User: How does this starting nanobody sit on its target, a bacteriocin immunity protein from Companilactobacillus?

Target: MDNSKQKLLLSLLVEFEKSFSKQINESVINQKIEQLVTDSVQELSNKQYRGSLFDKRVNELIKSVNHAKNDEHLIFNDYSRRLWEQISQISQRTTSFETAYSLIDILNSKNASLRL

Starting nanobody: QVQLQESGGGLVQAGGSLRLSCATSTHLDDFIEVAWFRQAPGKEREFVAVLYTIIDDTDYANSVKNRFTISRDNAKNTVYLQMNSLKPEDTAVYYCAARVLTPSGDGVKLTLNWGQGTQVTVSS

The two are predicted to dock like this:
């Protein structure tokens, strides 16, 4: 399910853009990354960004943001940081969303109904 | 805690139709996705359909494409699964599941929440 992975990633990126924009105004690197994320979400929402083109663009965005985070003191608020962790985790999976998330979520929460 | 309540299951003849409902305890924009899963006796739970509520898009398992449609009614906080051209192999307990975007003091946790399930039985 390459489409399911792409749609989940796009949903998380849209939410990240919203959260990150609320906290941006502290540094040059934060302002630069805010613009990059906004531009990237716009491009990735275009229907011509599908399959390997979508994957390549997301990987380029992840590389740029992670570089800024690791080497240029990019600051995330807590919500943005957790969304970014989710985006990074999902983008690194080699299986479809249907296989990876359905099976992993079921296995990880097989007693979830007992917790409720 | 977010609650999901399925309804609309039952017994139906092959070729028939049924609509399942998943009522949620909060507005649908509080979810990143709402999905349907099913589990037939002796089988693993399998994906059926998903609605991506933030981007208003959908996806389906290959076995149900063009027969099942996922949709929503925001005013009722409800997600639907319209099931057409039903086959005996569609017989299963159908579960609604959702991922909630919940900002918390420690940040965001994508929590998968499950409903209790509703039985669908398709007879020959």
């Amino acid at each position: 399910m390459d489409n399911s992975k792409q749609k989940l990633l796009l949903s998380l990126l849209v939410e990240f853009e919203k959260s990150f924009s609320k906290q941006i105004n502290e540094s040059v690197i934060n302002q630069k990354i805010e613009q990059l994320v906004t531009d990237s979400v716009q491009e990735l929402s275009n229907k011509q960004y599908r399959g390997s083109l979508f994957d390549k663009r997301v990987n380029e965005l992840i590389k740029s943001v992670n570089h800024a985070k690791n080497d240029e003191h990019l600051i995330f608020n807590d919500y943005s940081r957790r969304l970014w962790e989710q985006i990074s985790q999902i983008s690194q999976r080699t299986t479809s969303f249907e296989t990876a998330y359905s099976l992993i979520d079921i296995l990880n929460s097989k007693n979830a109904s007992l917790r409720l | 805690q977010v609650q999901l309540q399925e309804s609309g299951g039952g017994l139906v003849q092959a070729g028939g139709s049924l609509r399942l409902s998943c009522a949620t305890s909060t507005h649908l924009d509080d979810f990143i996705e709402v999905a349907w899963f099913r589990q037939a006796p002796g089988k693993e739970r399998e994906f059926v359909a998903v609605l991506y509520t933030i981007i208003d898009d959908t996806d389906y398992a290959n076995s149900v494409k063009n027969r099942f449609t996922i949709s929503r009614d925001n005013a009722k906080n409800t997600v639907y699964l319209q099931m057409n051209s039903l086959k005996p192999e569609d017989t299963a307990v159908y579960y609604c599941a959702a991922r909630v975007l919940t900002p918390s003091g420690d940040g965001v946790k994508l929590t998968l929440n499950w409903g209790q399930g509703t039985q669908v039985t398709v007879s020959s």

Reply: Every structure and outcome here is computed, and none has been checked by experiment. Residues are numbered sequentially along each chain, with no antibody scheme.

The nanobody's CDR1 and CDR2 lie along the target's N-terminal helix. Binder I32 touches target L8, S11 and L12, binder I54 and I55 cover the stretch from K7 to V14, and binder D57 forms a salt bridge with K7. In CDR3, binder L101, P103, V108 and L110 meet a second helix bearing target Y79, R82, L83 and Q86.

User: What does Y52R/D106W do, in CDR2 and CDR3?

Reply: Computed binding drops sharply. Binder Y52 originally rests against target S4 and K7 and hydrogen-bonds to the S4 backbone, while the backbone of D106 bonds to target R82. The mutant cannot be placed reliably. Arginine near K7 could be repelled, or tryptophan could crowd the loop.

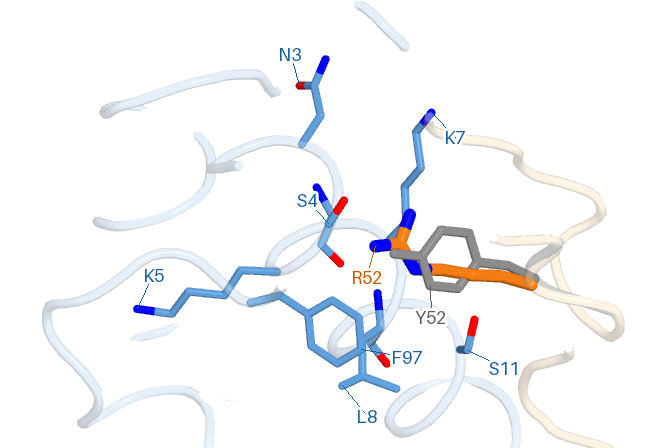
Y52R overlaid on the parent's pose near target S4 and K7, with the old side chain gray, the new one orange and target residues blue. In every panel, a dashed line is a polar contact in that particular model; the text follows the consensus of the predictions, so the two can differ.

User: And V108I/L112H, both in CDR3?

Reply: The prediction is about level. Isoleucine keeps valine's contacts with target Y79 and R82 and adds a backbone hydrogen bond to Q86. H112 reaches target L103 and I106, where leucine had no lasting contact. These additions bring no net gain, so the parent sequence stays.

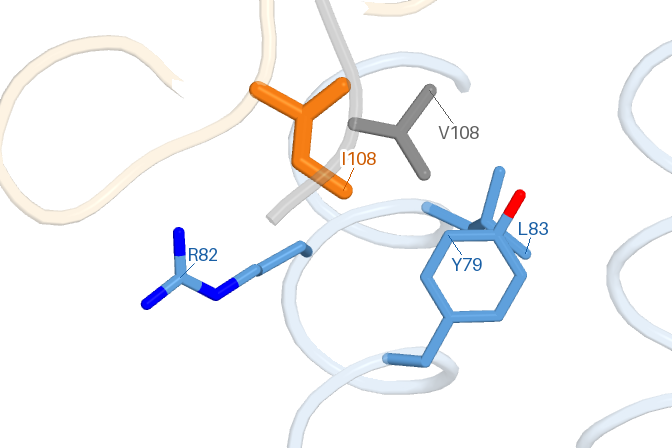
V108I beside target Y79, R82 and L83.

User: What about I55V/L112F, in CDR2 and CDR3?

Reply: This mutant underperforms in silico. Binder I55 spans target K7, L10 and S11, but the shorter valine reaches only L10. F112 merely grazes target D105 and N108, and the nanobody moves. Reduced coverage of the helix is a plausible cause, though either substitution could be responsible.

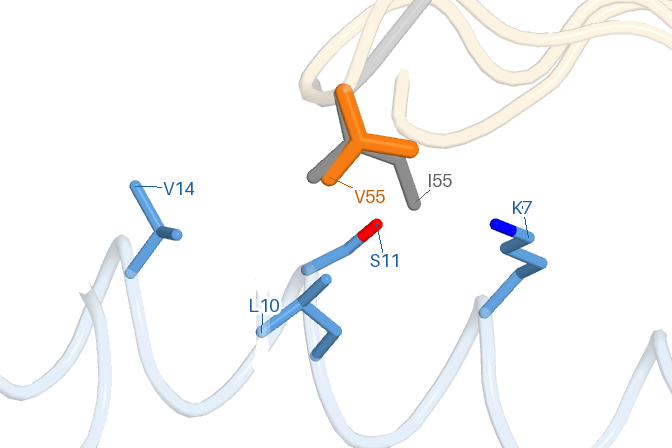
I55V beside target K7, L10, S11 and V14.

User: What if V108G removes that CDR3 side chain?

Reply: Computed binding is essentially unchanged. The contacts with target Y79 and R82 go, and the repositioned binder makes a backbone hydrogen bond to Q86. Valine apparently contributes little that this cannot replace.

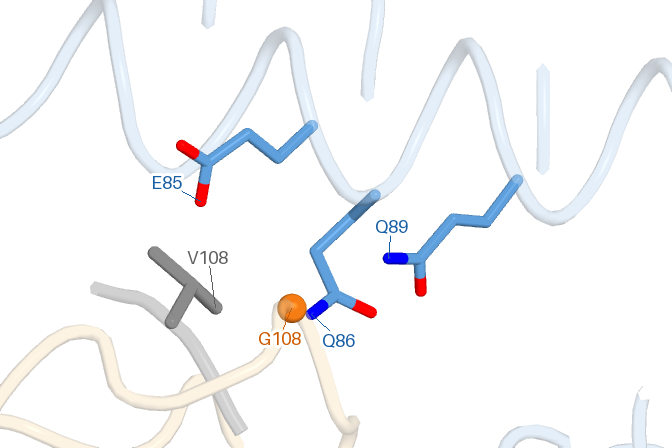
V108G near target E85, Q86 and Q89, with the parent overlaid on the new pose.

User: And V108L at the same position?

Reply: It comes out ahead in the prediction and becomes the parent sequence. Leucine retains target Y79 and R82, extends to L83 and Q86, and pairs backbone to backbone with L116. As the binder resettles, its G105 and G107 backbones bond to target R82, and its I54 reaches E15. Leucine branches farther from the backbone than valine or isoleucine, which may let it fit this surface better.

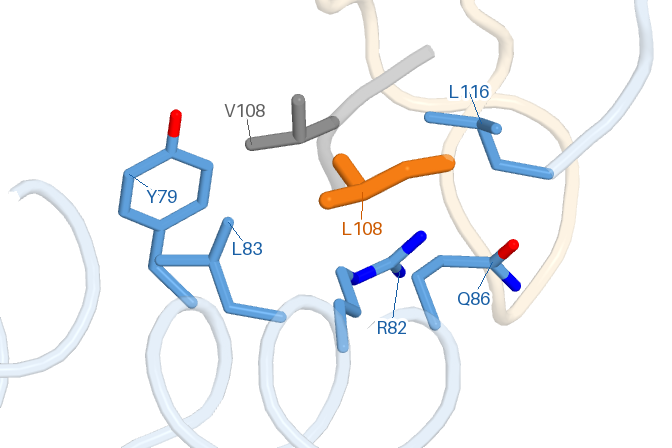
V108L among target Y79, R82, L83, Q86 and L116.

User: How does R99L/L112D fare in CDR3?

Reply: Computed binding goes up, and both substitutions are carried forward. Binder R99 touches target L103 and bonds to the Y101 backbone, whereas leucine lies against target I104, a suitably nonpolar partner. Binder L112, which meets target L103 and I106 in the parent, becomes an aspartate with no lasting contact.

In the altered pose, binder D59 gains a salt bridge with target K7, while the contacts from binder I32 to S11 and G105 to R82 disappear. Neither substitution can be credited alone.

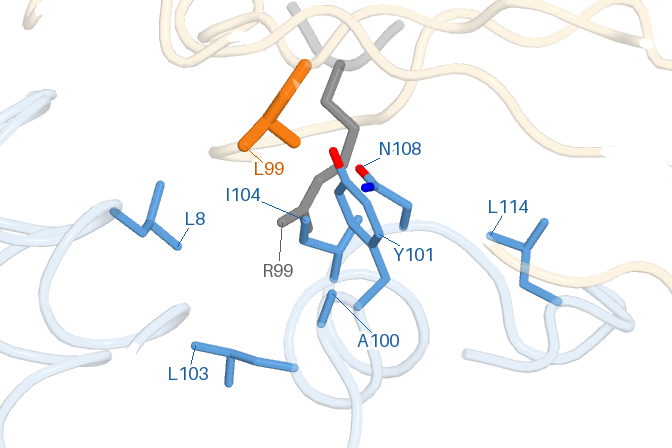
R99L near target Y101, L103 and I104.

User: What happens with L101E, also in CDR3?

Reply: It is a poorer predicted binder. Leucine nestles against target Y79, R82 and L83, while glutamate offers only a salt bridge to R82. The nanobody shifts, and its L108 loses a backbone bond to target Q86. The charge pair seems not to repay the lost hydrophobic packing.

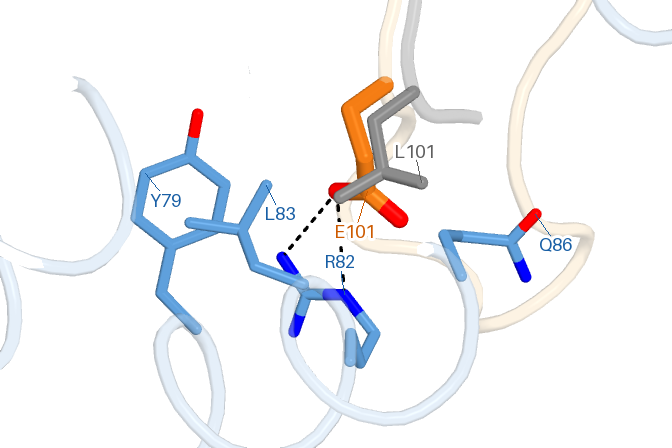
L101E beside target Y79, R82, L83 and Q86.

User: And L101F/P103D in that loop?

Reply: The calculation rates it about the same, so the parent sequence stands. Phenylalanine leaves leucine's partners for target L12 and Q86. Binder D103 forms a salt bridge with target R82, which proline only brushes. With the binder displaced, its E33 engages target S102 and L103, but its D59 loses the bridge to K7. Gains and losses may cancel.

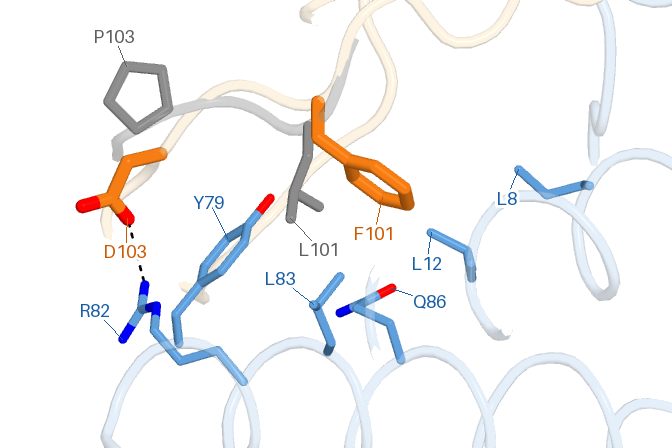
L101F/P103D near target L12, R82 and Q86.

User: What does G107S do in CDR3?

Reply: The calculation disfavors it. Glycine only skims target Q86, and serine hydrogen-bonds to the target's L116 backbone. The binder moves, bringing its E33 and A35 against target L103 but breaking the bond from its L108 backbone to Q86. In this parent, serine may disturb the loop's fit.

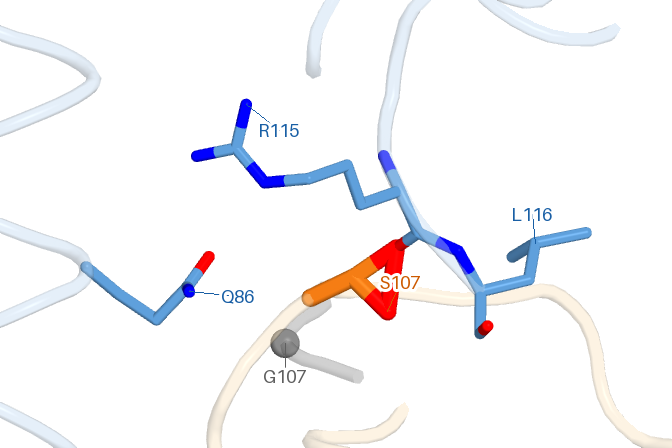
G107S near target Q86, R115 and L116.

User: What about A35D/K109R, in CDR1 and CDR3?

Reply: Computed binding goes down. Binder A35 touches target Y101, and aspartate trades that for a salt bridge with target K110 in a changed pose. Neither lysine nor arginine at binder 109 holds a contact. Burying a charge where alanine sat could be costly, but the contacts do not settle it.

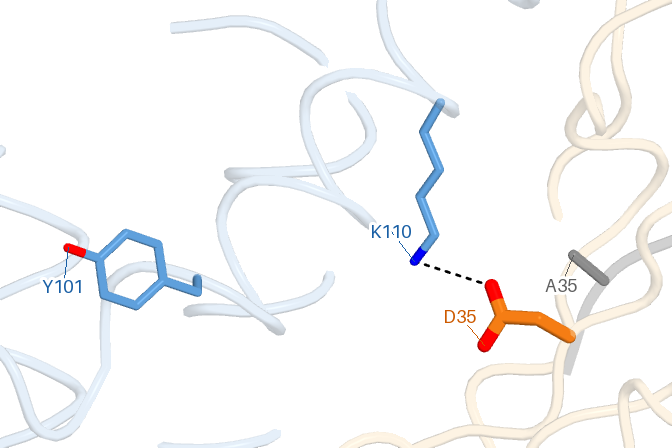
A35D with target Y101 and K110.

User: And L108V/L110Q in CDR3?

Reply: The pair comes out behind in the prediction. In this parent, binder L108 lies against target L8, L12 and Q86, with a backbone bond to Q86, and binder L110 only grazes target Y101 and L114. Both replacements lose touch as the nanobody moves. Leucine 108 has more to lose, making it the likelier cause.

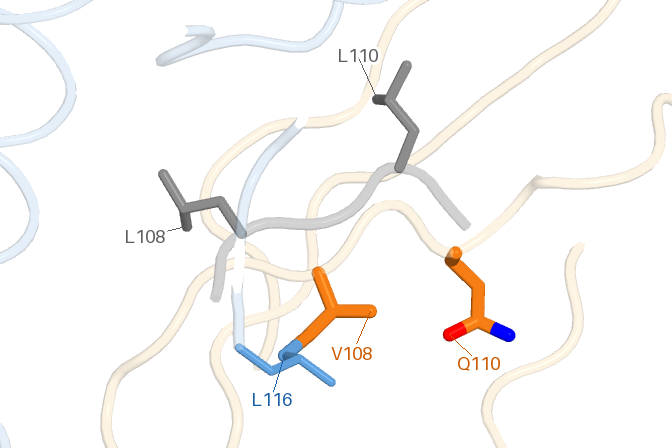
L108V/L110Q with target L116, the parent overlaid on the new pose.

User: How does I54P do in CDR2?

Reply: It makes no clear predicted difference and is not kept. Proline touches target S11, V14 and E15 just as isoleucine does. After some repositioning, binder L99 and L110 reach target L103, while I55 loses S11. This spot appears not to need isoleucine's particular shape.

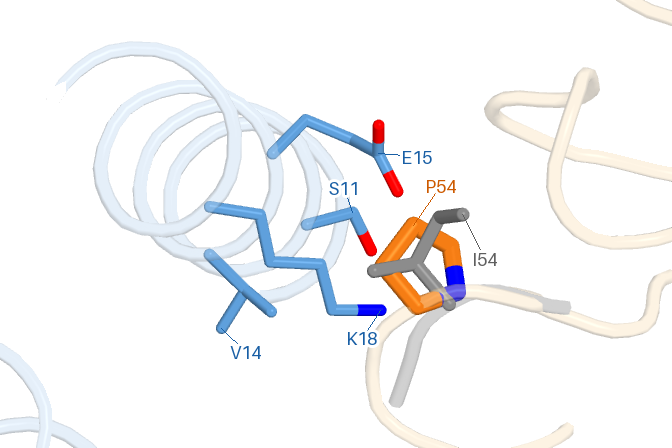
I54P beside target S11, V14 and E15.

User: What about P103G/L108I in CDR3?

Reply: It underperforms the parent sequence in silico. Glycine gives up proline's faint contact with target R82. Isoleucine keeps the backbone bond to Q86 but lies against target Y79 and R82 instead of L8 and L12, in a different pose. Its branching may fit less well, or glycine may loosen the loop.

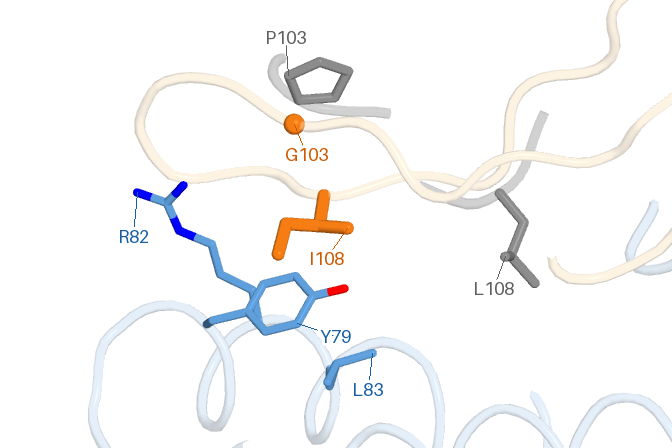
P103G/L108I near target Y79, R82 and L83, with the parent overlaid on the new pose.

User: And D57E/L101I, in CDR2 and CDR3?

Reply: This one is disfavored by the calculation. Glutamate preserves aspartate's salt bridge with target K7. Isoleucine keeps target Y79 and L83 but exchanges R82 for L12 as the binder shifts. That suggests shape matters at binder 101, although the longer acid could also carry a cost.

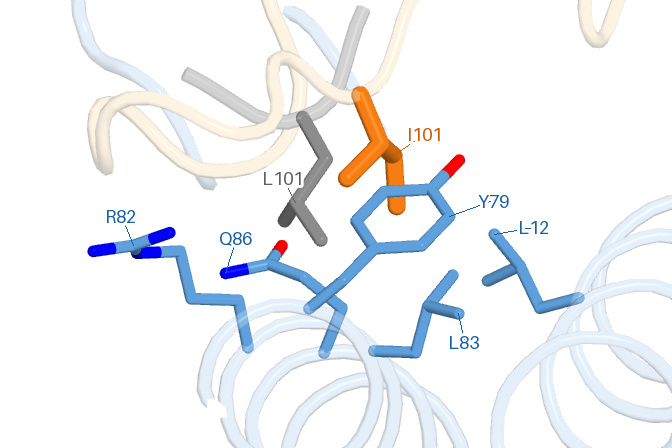
L101I among target L12, Y79, R82, L83 and Q86.

User: What does L108V/K109R give in CDR3?

Reply: A much poorer predicted binder. Valine only brushes target L12 and Q86, losing leucine's contact with L8 and its backbone bond. Arginine skims target R115, where lysine had no partner, and the nanobody moves. Both mutants restoring valine fall behind, which points to leucine's reach, though neighboring positive charges might add to this loss.

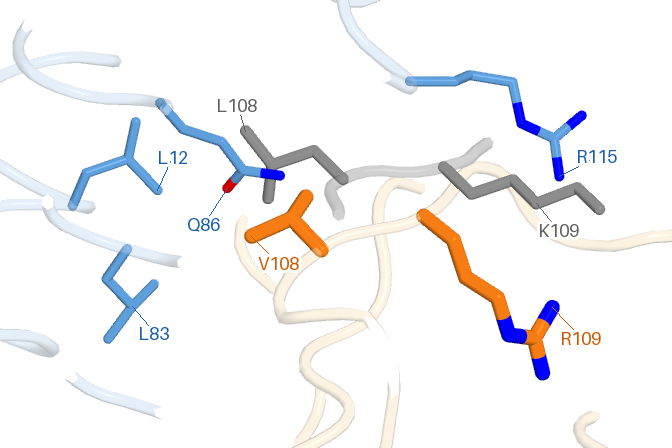
L108V/K109R near target L12, Q86 and R115, with the parent overlaid on the new pose.

User: How about I32L/I54K, in CDR1 and CDR2?

Reply: This mutant outperforms in silico and becomes the parent sequence. Leucine keeps isoleucine's contact with target L12. Lysine lets go of target V14 but still lies along S11 and E15, now with a salt bridge to E15. The pose adjusts, and binder I55 loses S11. Adding a charge pair while retaining most of the packing is an attractive explanation, but I32L may contribute too.

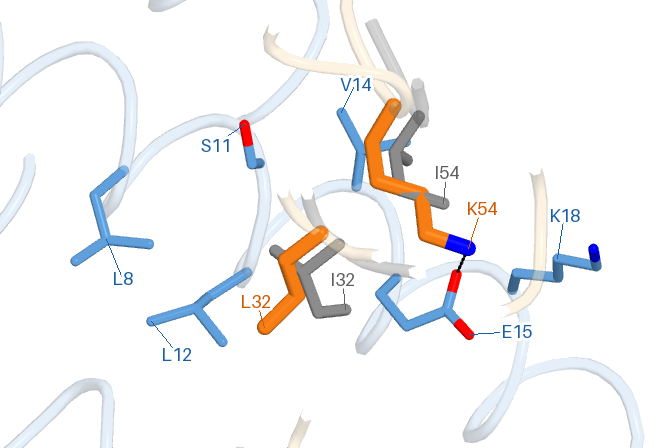
I32L/I54K beside target S11, L12, V14 and E15.

User: And S104I/G107S in CDR3?

Reply: Computed binding holds about steady, and the parent sequence is retained. Binder 104 makes no lasting contact as either residue. Serine 107 grazes target R82 where glycine grazes Q86, and binder K54 loses its packing against E15. The earlier penalty for G107S evidently depends on context, in a way the contacts do not explain.

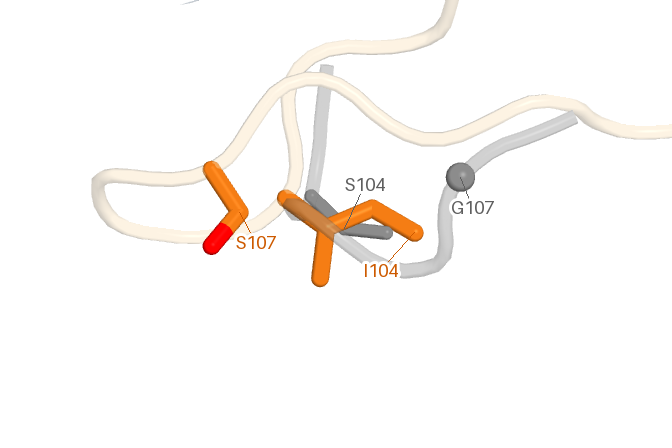
S104I/G107S with the parent overlaid on the new pose and no target residue near enough to draw.

User: What happens with L32Y/L101N, in CDR1 and CDR3?

Reply: It falls behind in the prediction. Tyrosine keeps target L12 and adds S11. Asparagine replaces leucine's packing against target Y79, R82, L83 and Q86 with a hydrogen bond to Q86. The shifted binder gains contacts through I55 and P103, but probably too little to offset a small polar residue on this patch.

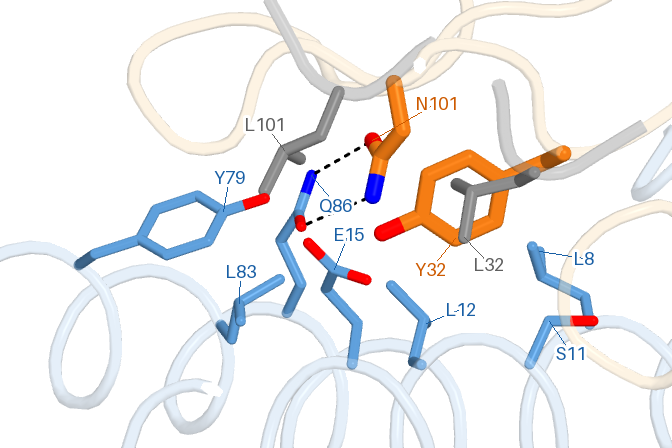
L32Y/L101N near target S11, L12, Y79, L83 and Q86.

User: And I55E/L101S, in CDR2 and CDR3?

Reply: Computed binding falls steeply, and no dependable complex emerges. In the parent, binder I55 rests against target K7 and L10, and binder L101 covers the patch around Y79 and L83. Making both polar plausibly removes a hydrophobic anchor from each helix, though their shares cannot be separated.

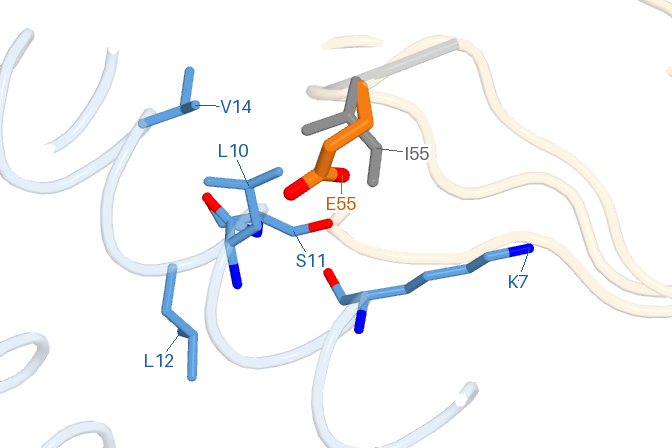
I55E overlaid on the parent's pose near target K7, L10 and S11.

User: Which design is best overall, and what does this target want?

Reply: The best carries I32L/I54K/R99L/V108L/L112D. It is a far better predicted binder than the start, with a confidently modelled interface.

Final nanobody: QVQLQESGGGLVQAGGSLRLSCATSTHLDDFLEVAWFRQAPGKEREFVAVLYTKIDDTDYANSVKNRFTISRDNAKNTVYLQMNSLKPEDTAVYYCAALVLTPSGDGLKLTDNWGQGTQVTVSS

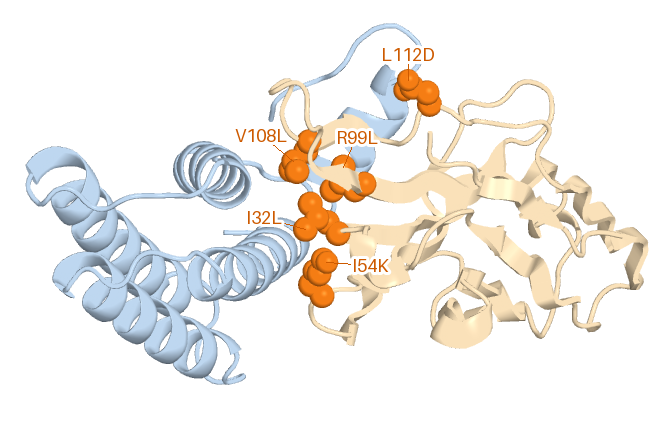
The final complex, with the target pale blue, the binder pale orange and side chains that differ from the start as orange spheres.

On the N-terminal helix, the predictions favor complementary charges beside nonpolar contacts. Binder D57 and D59 pair with target K7, which Y52 and the T58 backbone also engage, and binder K54 pairs with target E15. Binder I55 covers target K7 and L10, and L32 meets L12.

In CDR3, they favor leucine at binder 101, against target Y79, R82, L83 and Q86, and at 108, against L8 and Q86. V108L is the only gain traced to a single substitution. Binder T102 adds a backbone bond to target R82, while framework F37 and CDR3 L110 touch target L103 and I106. Binder L99 and D112 are favored as a pair, though neither is among the final contacts.

The calculations argue against polar residues at binder 101 and, less directly because those substitutions come in pairs, against shortening or charging I55 and returning to valine or isoleucine at 108. A new salt bridge or hydrogen bond is not enough for a predicted gain when it displaces a well-fitted hydrophobic side chain.